The target is a MoaD/ThiS family protein: MQWQVTIDDDVQKIDLPKGSTASDLVNRLKLHPDGLLVVTDEEKMRPIPLISKLPDMPIRIILVASGG

The starting nanobody, numbered sequentially along its chain, is: QVQLVESGGGSVQAGGSLRLSCAASGYTRSLFLYGWFRQAPGKEREGVAALIPVLDKTYYADSVKGRFTVSLDNAKNTVYLQMNSLKPEDTALYYCAADRRISYGPLLTSAYRYWGQGTQVTVSA

Modelled complex:
């Protein structure tokens, strides 16, 4: 199954098994989970808990600024 | 690719109210942190209020808490700062700021990449 994933305006298509979690996506991208939020990429974005299954829709990852 | 334009500044007497607006344009869909800052002559720029919309969190400097309210109108891509019970020490050039990333220190200038030109607020005794 393929998801469209956006990070800092960089858009990628990521293949993961159906039923994969937000944590599985973060691990596939080699990102550290405590420095980001995984959200639905829609008009009113909603956080996706790391343990939750990815919905069949565009996903966005919002990074946490290290200097802040 | 992102522009911020402040408006709504002016002169008021102490005890008065003003509402500042910050219109964001360009690629605004990637803005996840909004802040208001102010700078008085001879002073450092300081954080006043901030908003992280996806987390439904707001932050305020102690000096303005209870008097100022930050909000966002997503449909207009416009951030507001409602300033009530204004004091002469609130006199400053007020800046809108935004960023593509969130920050757990959202009242620090270092959290922000995009800045407006500022709008002057003057509060007379």
């Amino acid at each position: 199954m393929q998801w469209q994933v956006t990070i800092d305006d960089d858009v990628q298509k990521i293949d993961l098994p159906k039923g994969s979690t937000a944590s599985d996506l973060v691990n596939r991208l080699k990102l550290h989970p405590d420095g980001l939020l995984v959200v639905t990429d829609e008009e009113k974005m909603r956080p996706i808990p790391l343990i939750s299954k990815l919905p069949d829709m565009p996903i966005r990852i919002i990074l946490v600024a290290s200097g802040g | 690719q992102v522009q911020l334009v402040e408006s709504g500044g002016g002169s008021v007497q102490a005890g008065g109210s003003l509402r500042l607006s910050c219109a964001a344009s360009g690629y605004t869909r990637s803005l996840f942190l909004y802040g208001w800052f102010r700078q008085a002559p001879g002073k450092e720029r300081e954080g006043v209020a901030a908003l992280i919309p996806v987390l439904d969190k707001t932050y305020y400097a102690d000096s303005v808490k209870g008097r100022f309210t930050v909000s966002l109108d997503n449909a207009k891509n416009t951030v507001y700062l409602q300033m009530n019970s204004l004091k002469p020490e609130d006199t400053a050039l007020y800046y809108c700021a935004a960023d593509r990333r969130i920050s757990y220190g959202p009242l620090l200038t270092s959290a922000y990449r995009y800045w407006g030109q500022g709008t002057q607020v003057t509060v007379s005794a």

Every structure and binding outcome here comes from a prediction, not a measurement.

The first candidate carries P106A and A111M in CDR3, and computed binding goes up. Met111 reaches the target's Ser66, where alanine made no lasting contact, while position 106 stays off the interface. The binder's Arg100, already paired with target Asp9, adds a salt bridge to Asp8. Either mutation could be responsible, and both enter the reference, the best design so far.

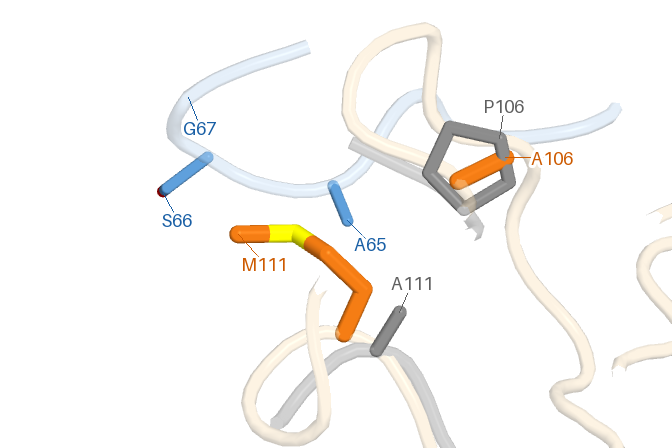
A111M and P106A with target Ala65, Ser66 and Gly67; old side chains are gray, new ones orange and target residues blue. These views use one predicted model apiece and draw its polar contacts as dashes; only those that persist from model to model count as bonds in the text.

R29K, L55F and G105P, one in each CDR, are predicted to be very harmful. Lys29 loses arginine's salt bridge to target Asp41, and the binder's Val54 leaves target Met45. New packing by Phe55 on target Pro47 and Pro105 on target Gly67 apparently cannot compensate.

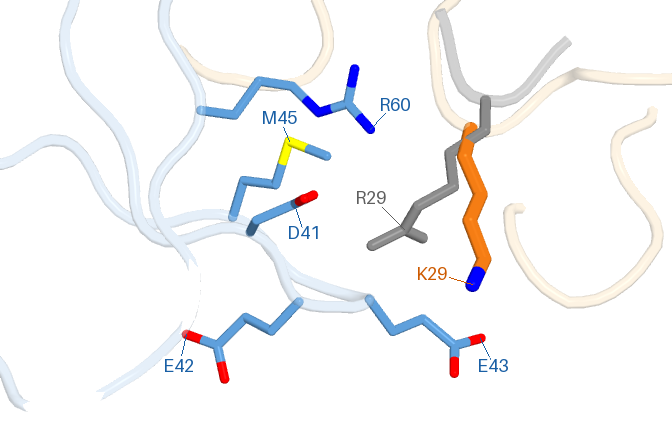
R29K with target Asp41, Met45 and Arg60.

With S30T, F32V and Y104D, computed binding drops sharply. Phe32 in CDR1 spans the target's Met45, Arg60 and Ile62, whereas valine reaches only Ile62, a plausible source of the loss. Thr30 also gives up serine's hydrogen bond to target Asp9, and Asp104 loses tyrosine's contact with target Gly68.

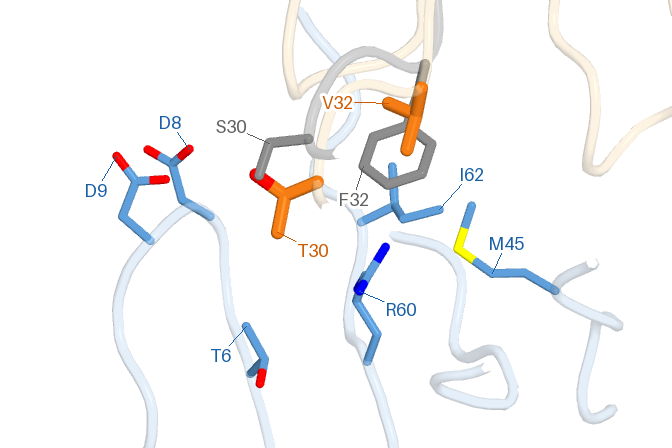
F32V and S30T with target Asp9, Met45, Arg60 and Ile62.

Pairing S30D with S103T is expected to reduce affinity. Asp30 gains a salt bridge to target Arg60 but puts a negative charge beside Asp9, serine's former partner. Position 103 only grazes target Ala65 either way, and the contacts do not settle which mutation is responsible.

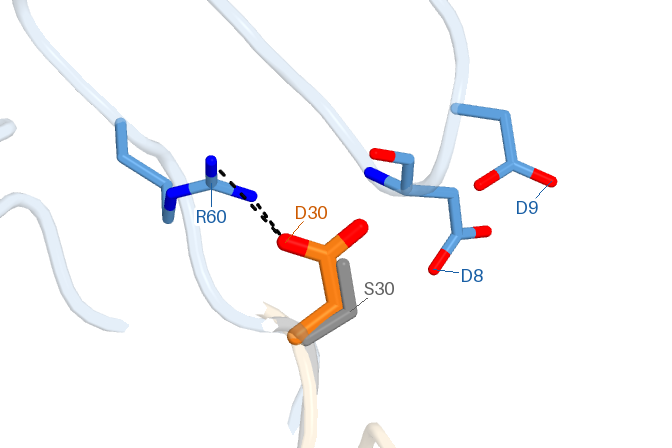
S30D with target Asp8, Asp9 and Arg60.

R29N, I102M and M111S send computed binding far down. The nanobody cannot be placed reliably, so only the old contacts are informative. In the reference, Arg29 pairs with target Asp41, Met111 touches target Ser66, and Ile102 rests on target Val64 while its backbone hydrogen-bonds to Leu63 and Ala65.

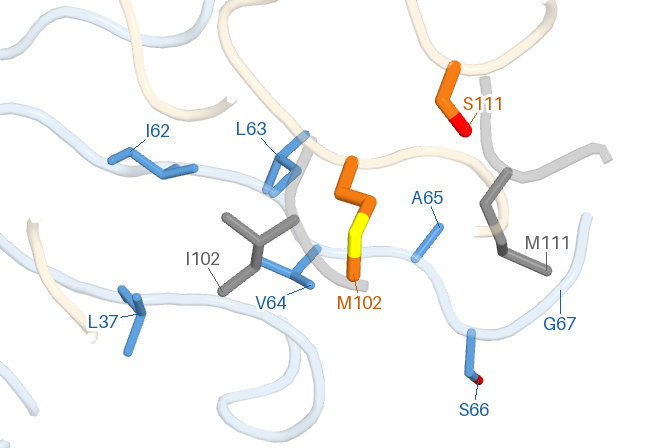
I102M and M111S with target Leu37 and Ile62 through Gly67.

R101K with Y104G is predicted to be harmless, though no improvement, so the reference stays. Lys101 lies against target Leu63 and Ala65 as arginine did, probably through the aliphatic stem they share. Gly104 gives up most of the contact with target Gly68, suggesting that the tyrosine ring contributes little.

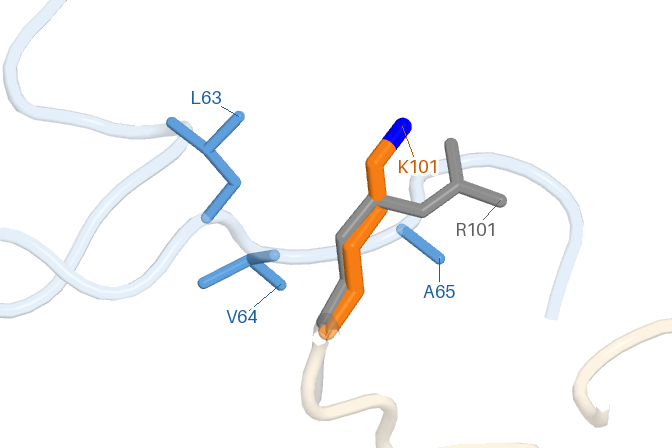
R101K with target Leu63, Val64 and Ala65.

Next come I102T and Y104F, and computed binding goes down. Thr102 keeps the backbone hydrogen bonds and touches target Leu37, Ile62 and Val64, while the ring at 104 moves from target Gly68 to Val64. Putting a hydroxyl among these hydrophobic side chains may cost more than the added contact returns.

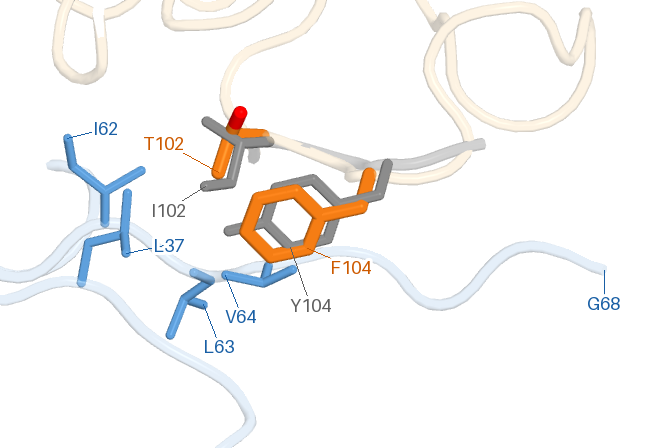
I102T and Y104F with target Leu37, Ile62, Val64 and Gly68.

S30L and I102P leave computed binding about level. Proline has no amide hydrogen and loses the backbone bond to target Leu63, but it keeps the one to Ala65 and offers a nonpolar ring to Ile62 and Val64. Leu30 cannot hydrogen-bond to target Asp9. The binder's Arg101 takes over from Arg100 in pairing with target Asp8, which may soften these losses.

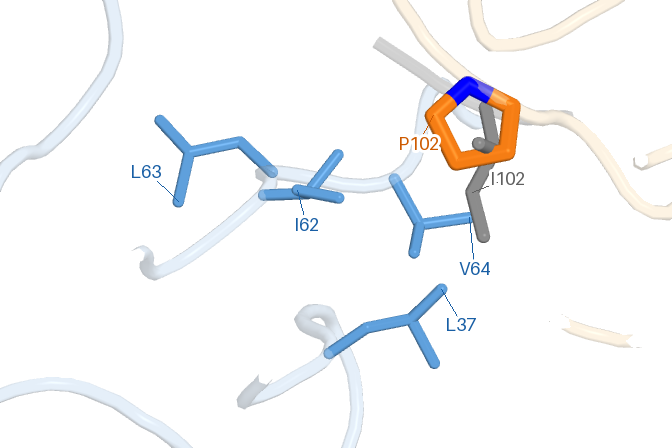
I102P with target Leu37, Ile62, Leu63 and Val64.

The candidate with L55F and R100H is expected to reduce affinity greatly. Histidine, shorter and mostly neutral, loses arginine's salt bridges to target Asp8 and Asp9, although the binder's Asp56 gains one with target Lys44. Phe55 again adds target Pro47 to its Leu37 contact, and again accompanies a large drop, so it may share the blame.

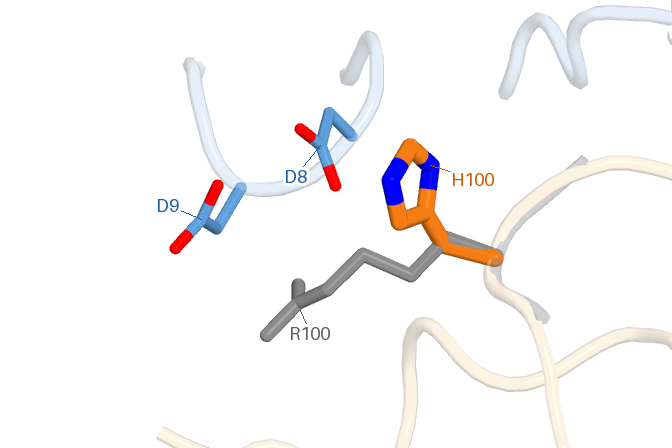
R100H with target Asp8 and Asp9.

R101Y and G105R together are predicted to be severely harmful. They replace an arginine lying on target Leu63 and Ala65 and a glycine close to the target's C-terminal Gly67 and Gly68. No dependable complex emerges, leaving the cause unresolved.

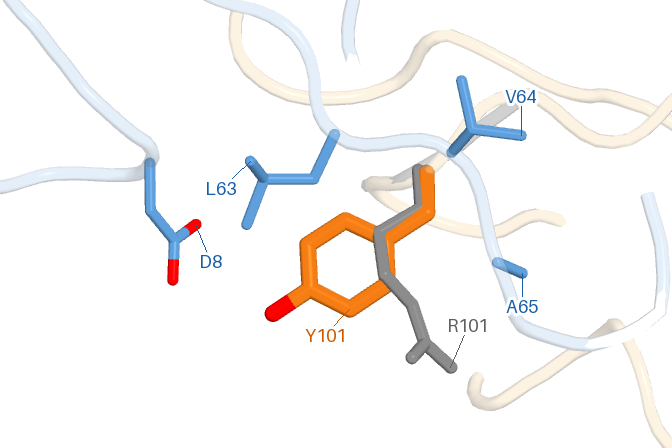
R101Y laid onto the reference's pose, with target Asp8, Leu63, Val64 and Ala65.

When F32V is combined with M111Q, computed binding falls steeply. The binding mode is too uncertain to read new contacts. Both candidates with Val32 fare badly, which points to a need for the ring over target Met45, Arg60 and Ile62, although replacing the binder's Met111 could also matter.

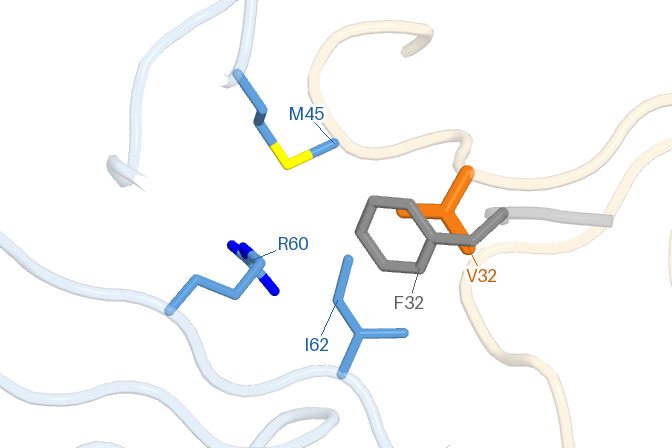
F32V with target Met45, Arg60 and Ile62.

R29K, S30N and Y104H are expected to leave affinity essentially unchanged. Asn30 preserves the hydrogen bond to target Asp9, while His104 lets go of target Gly68. Lys29 again lacks the salt bridge to target Asp41, so the earlier drop with R29K more likely involves L55F or G105P.

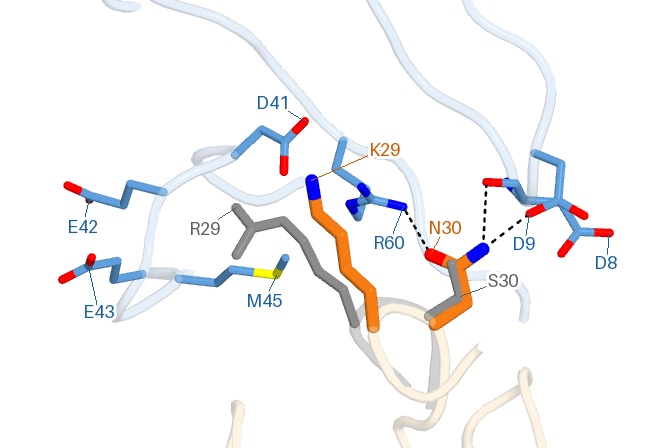
R29K and S30N with target Asp9, Asp41 and Arg60.

For S30Y plus L55V, computed binding goes down. Tyr30 trades the hydrogen bond with target Asp9 for packing against Arg60, and the shorter Val55 only brushes target Leu37. The binder's Arg100 also loses target Asp8. Since similar polar losses are tolerated in the Leu30 candidate, thinner packing at 55 is a reasonable suspect.

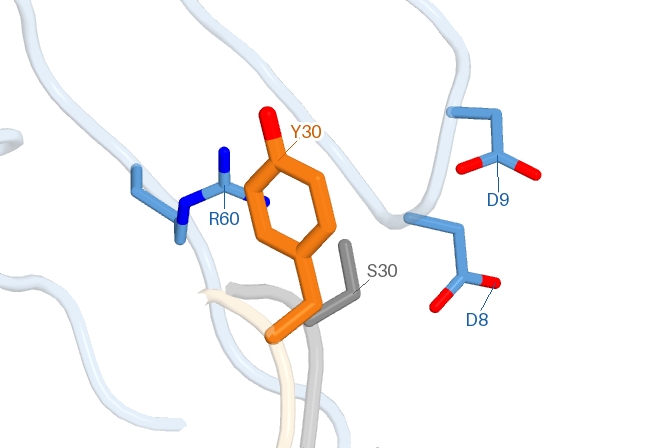
S30Y with target Asp8, Asp9 and Arg60.

The combination of S30D, Y104N and G105Y is predicted to be harmless, with no gain. Asp30 again sits near the like charge of target Asp9, and Asn104 makes no lasting contact, but Tyr105 settles against target Gly67. Either that packing offsets a penalty, or aspartate at 30 costs little.

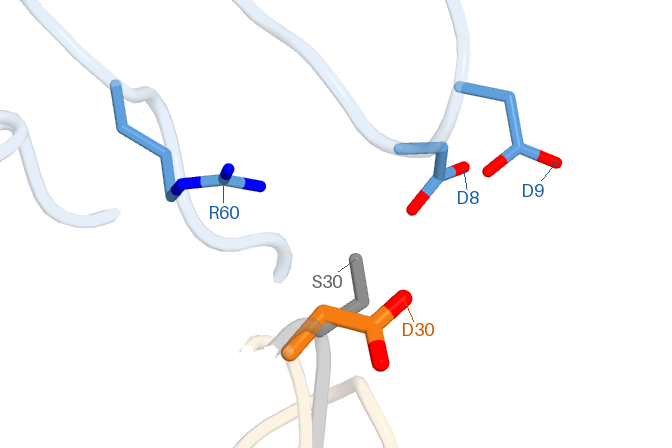
S30D with target Asp8, Asp9 and Arg60.

F32R and I102V are expected to reduce affinity substantially, and they yield no trustworthy placement on the target. Arginine at 32 would replace the aromatic ring with a positive charge next to target Arg60, while valine would trim the side chain resting on target Val64. Both are plausible costs.

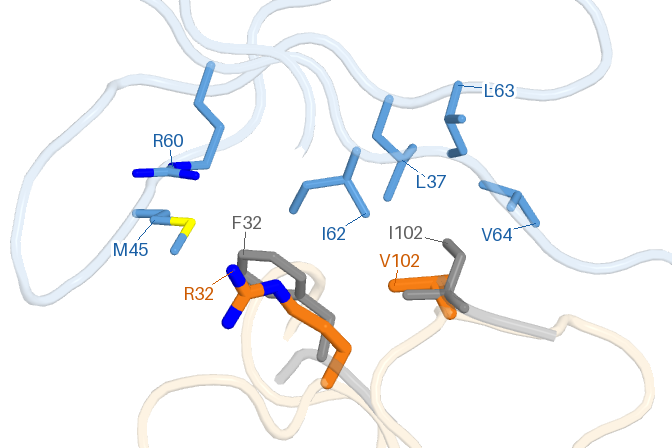
I102V and F32R with target Met45, Arg60, Ile62 and Val64.

With R29W and Y104N, computed binding goes down a long way. Trp29 leans on target Arg60 instead of pairing with Asp41, and Asn104 leaves target Gly68. Other candidates tolerate Asn104 or the loss of that salt bridge, so tryptophan's bulk or lack of positive charge is the likelier cause.

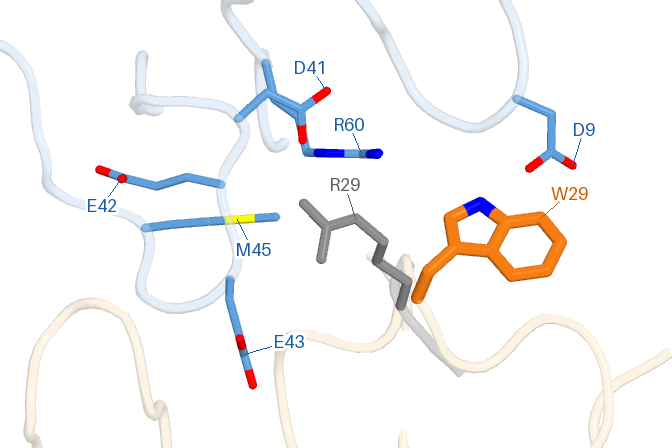
R29W with target Asp41, Glu42, Glu43 and Arg60.

F32Y, Y34K and R100K are predicted to be helpful. Tyr32 keeps the ring against target Met45, Arg60 and Ile62 and adds a hydrogen bond to Arg60, which the binder's Arg29 now also packs against. Lys100 holds target Asp9 but not Asp8, and position 34 remains out of steady contact. The tyrosine hydroxyl is an attractive explanation, though it is not tested alone. All three mutations join the reference.

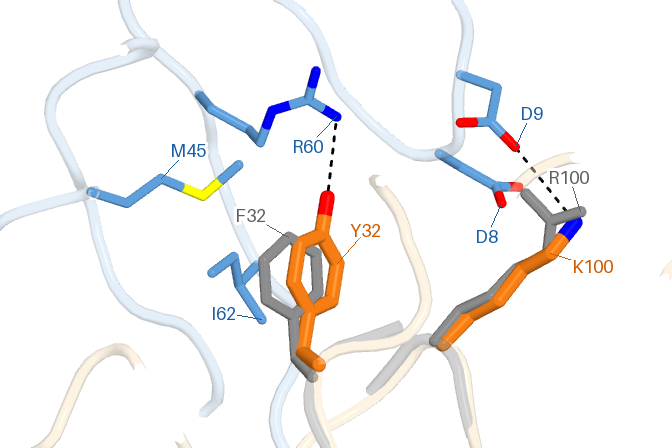
F32Y and R100K with target Asp8, Asp9, Met45, Arg60 and Ile62.

L33Q with P53D is expected to enhance affinity. In CDR2, Pro53 only skims target Lys44, whereas Asp53 engages it through a salt bridge and a backbone hydrogen bond. Position 33 has no lasting target contact before or after, so the charge pair probably accounts for the gain, though an indirect effect of Gln33 is possible. This candidate becomes the reference.

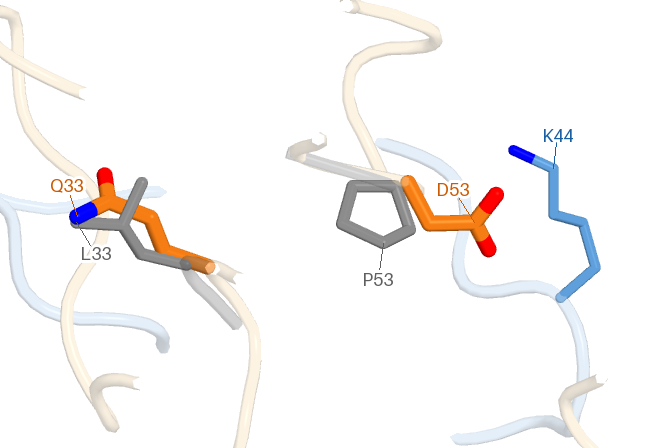
P53D and L33Q with target Lys44.

I52L and I102F bring computed binding sharply down. Phe102 retains the backbone hydrogen bonds and touches target Leu37 as well as Ile62 and Val64, and position 52 stays off the target. However, the binder's Asp53 loses target Lys44 and its Val54 loses target Leu37. Either the larger ring or the altered branching at 52 may displace CDR2.

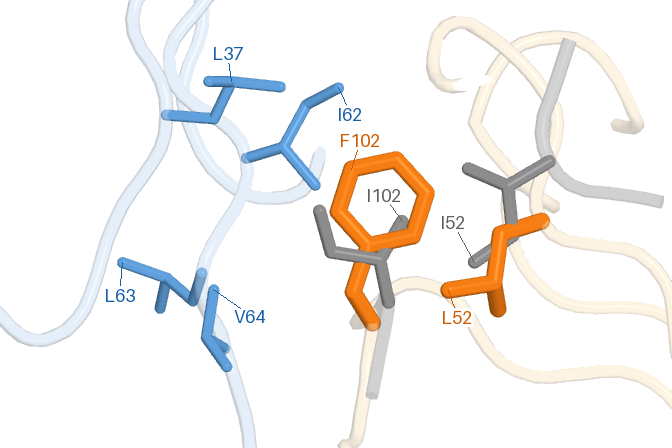
I102F and I52L with target Leu37, Ile62, Leu63 and Val64.

The best design therefore carries F32Y, L33Q, Y34K, P53D, R100K, P106A and A111M. Its computed binding is far above that of the starting nanobody, with moderate confidence in the modelled interface.

Its sequence is: QVQLVESGGGSVQAGGSLRLSCAASGYTRSLYQKGWFRQAPGKEREGVAALIDVLDKTYYADSVKGRFTVSLDNAKNTVYLQMNSLKPEDTALYYCAADKRISYGALLTSMYRYWGQGTQVTVSA

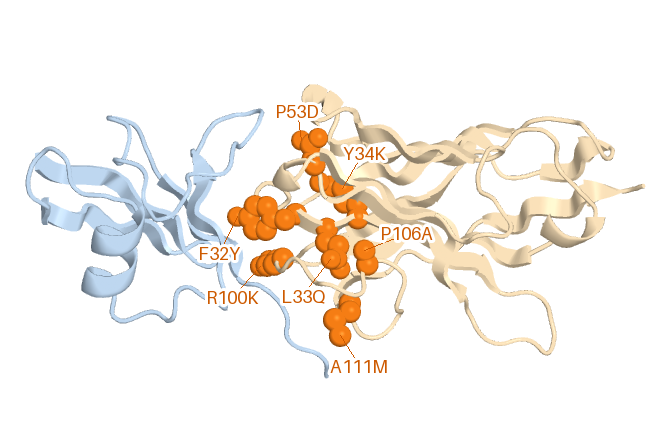
The final complex, with the target pale blue, the binder pale orange and side chains that differ from the start as orange spheres.

The predictions favor a binder whose CDR3 backbone pairs with target Leu63 and Ala65, with a medium-sized nonpolar residue at 102 against target Ile62 and Val64, and a long arginine or lysine at 101. They also favor an aromatic ring at 32 across target Met45, Arg60 and Ile62, where tyrosine can add a hydrogen bond. The binder's Val54 and Leu55 supply hydrophobic packing around target Leu37, and Met111 reaches the target's tail.

Around this core, the preferred charges complement the target: arginine or lysine at 100 for Asp9, a positive residue at 29 near Asp41, and aspartate at 53 for Lys44. Serine or asparagine at binder position 30 maintains a hydrogen bond to target Asp9, while 104 accepts varied side chains.

The predictions argue against valine or arginine at 32, threonine or phenylalanine at 102, tryptophan at 29, histidine at 100, and phenylalanine or valine at 55. Each of these appears only alongside other mutations, so its individual cost remains an inference.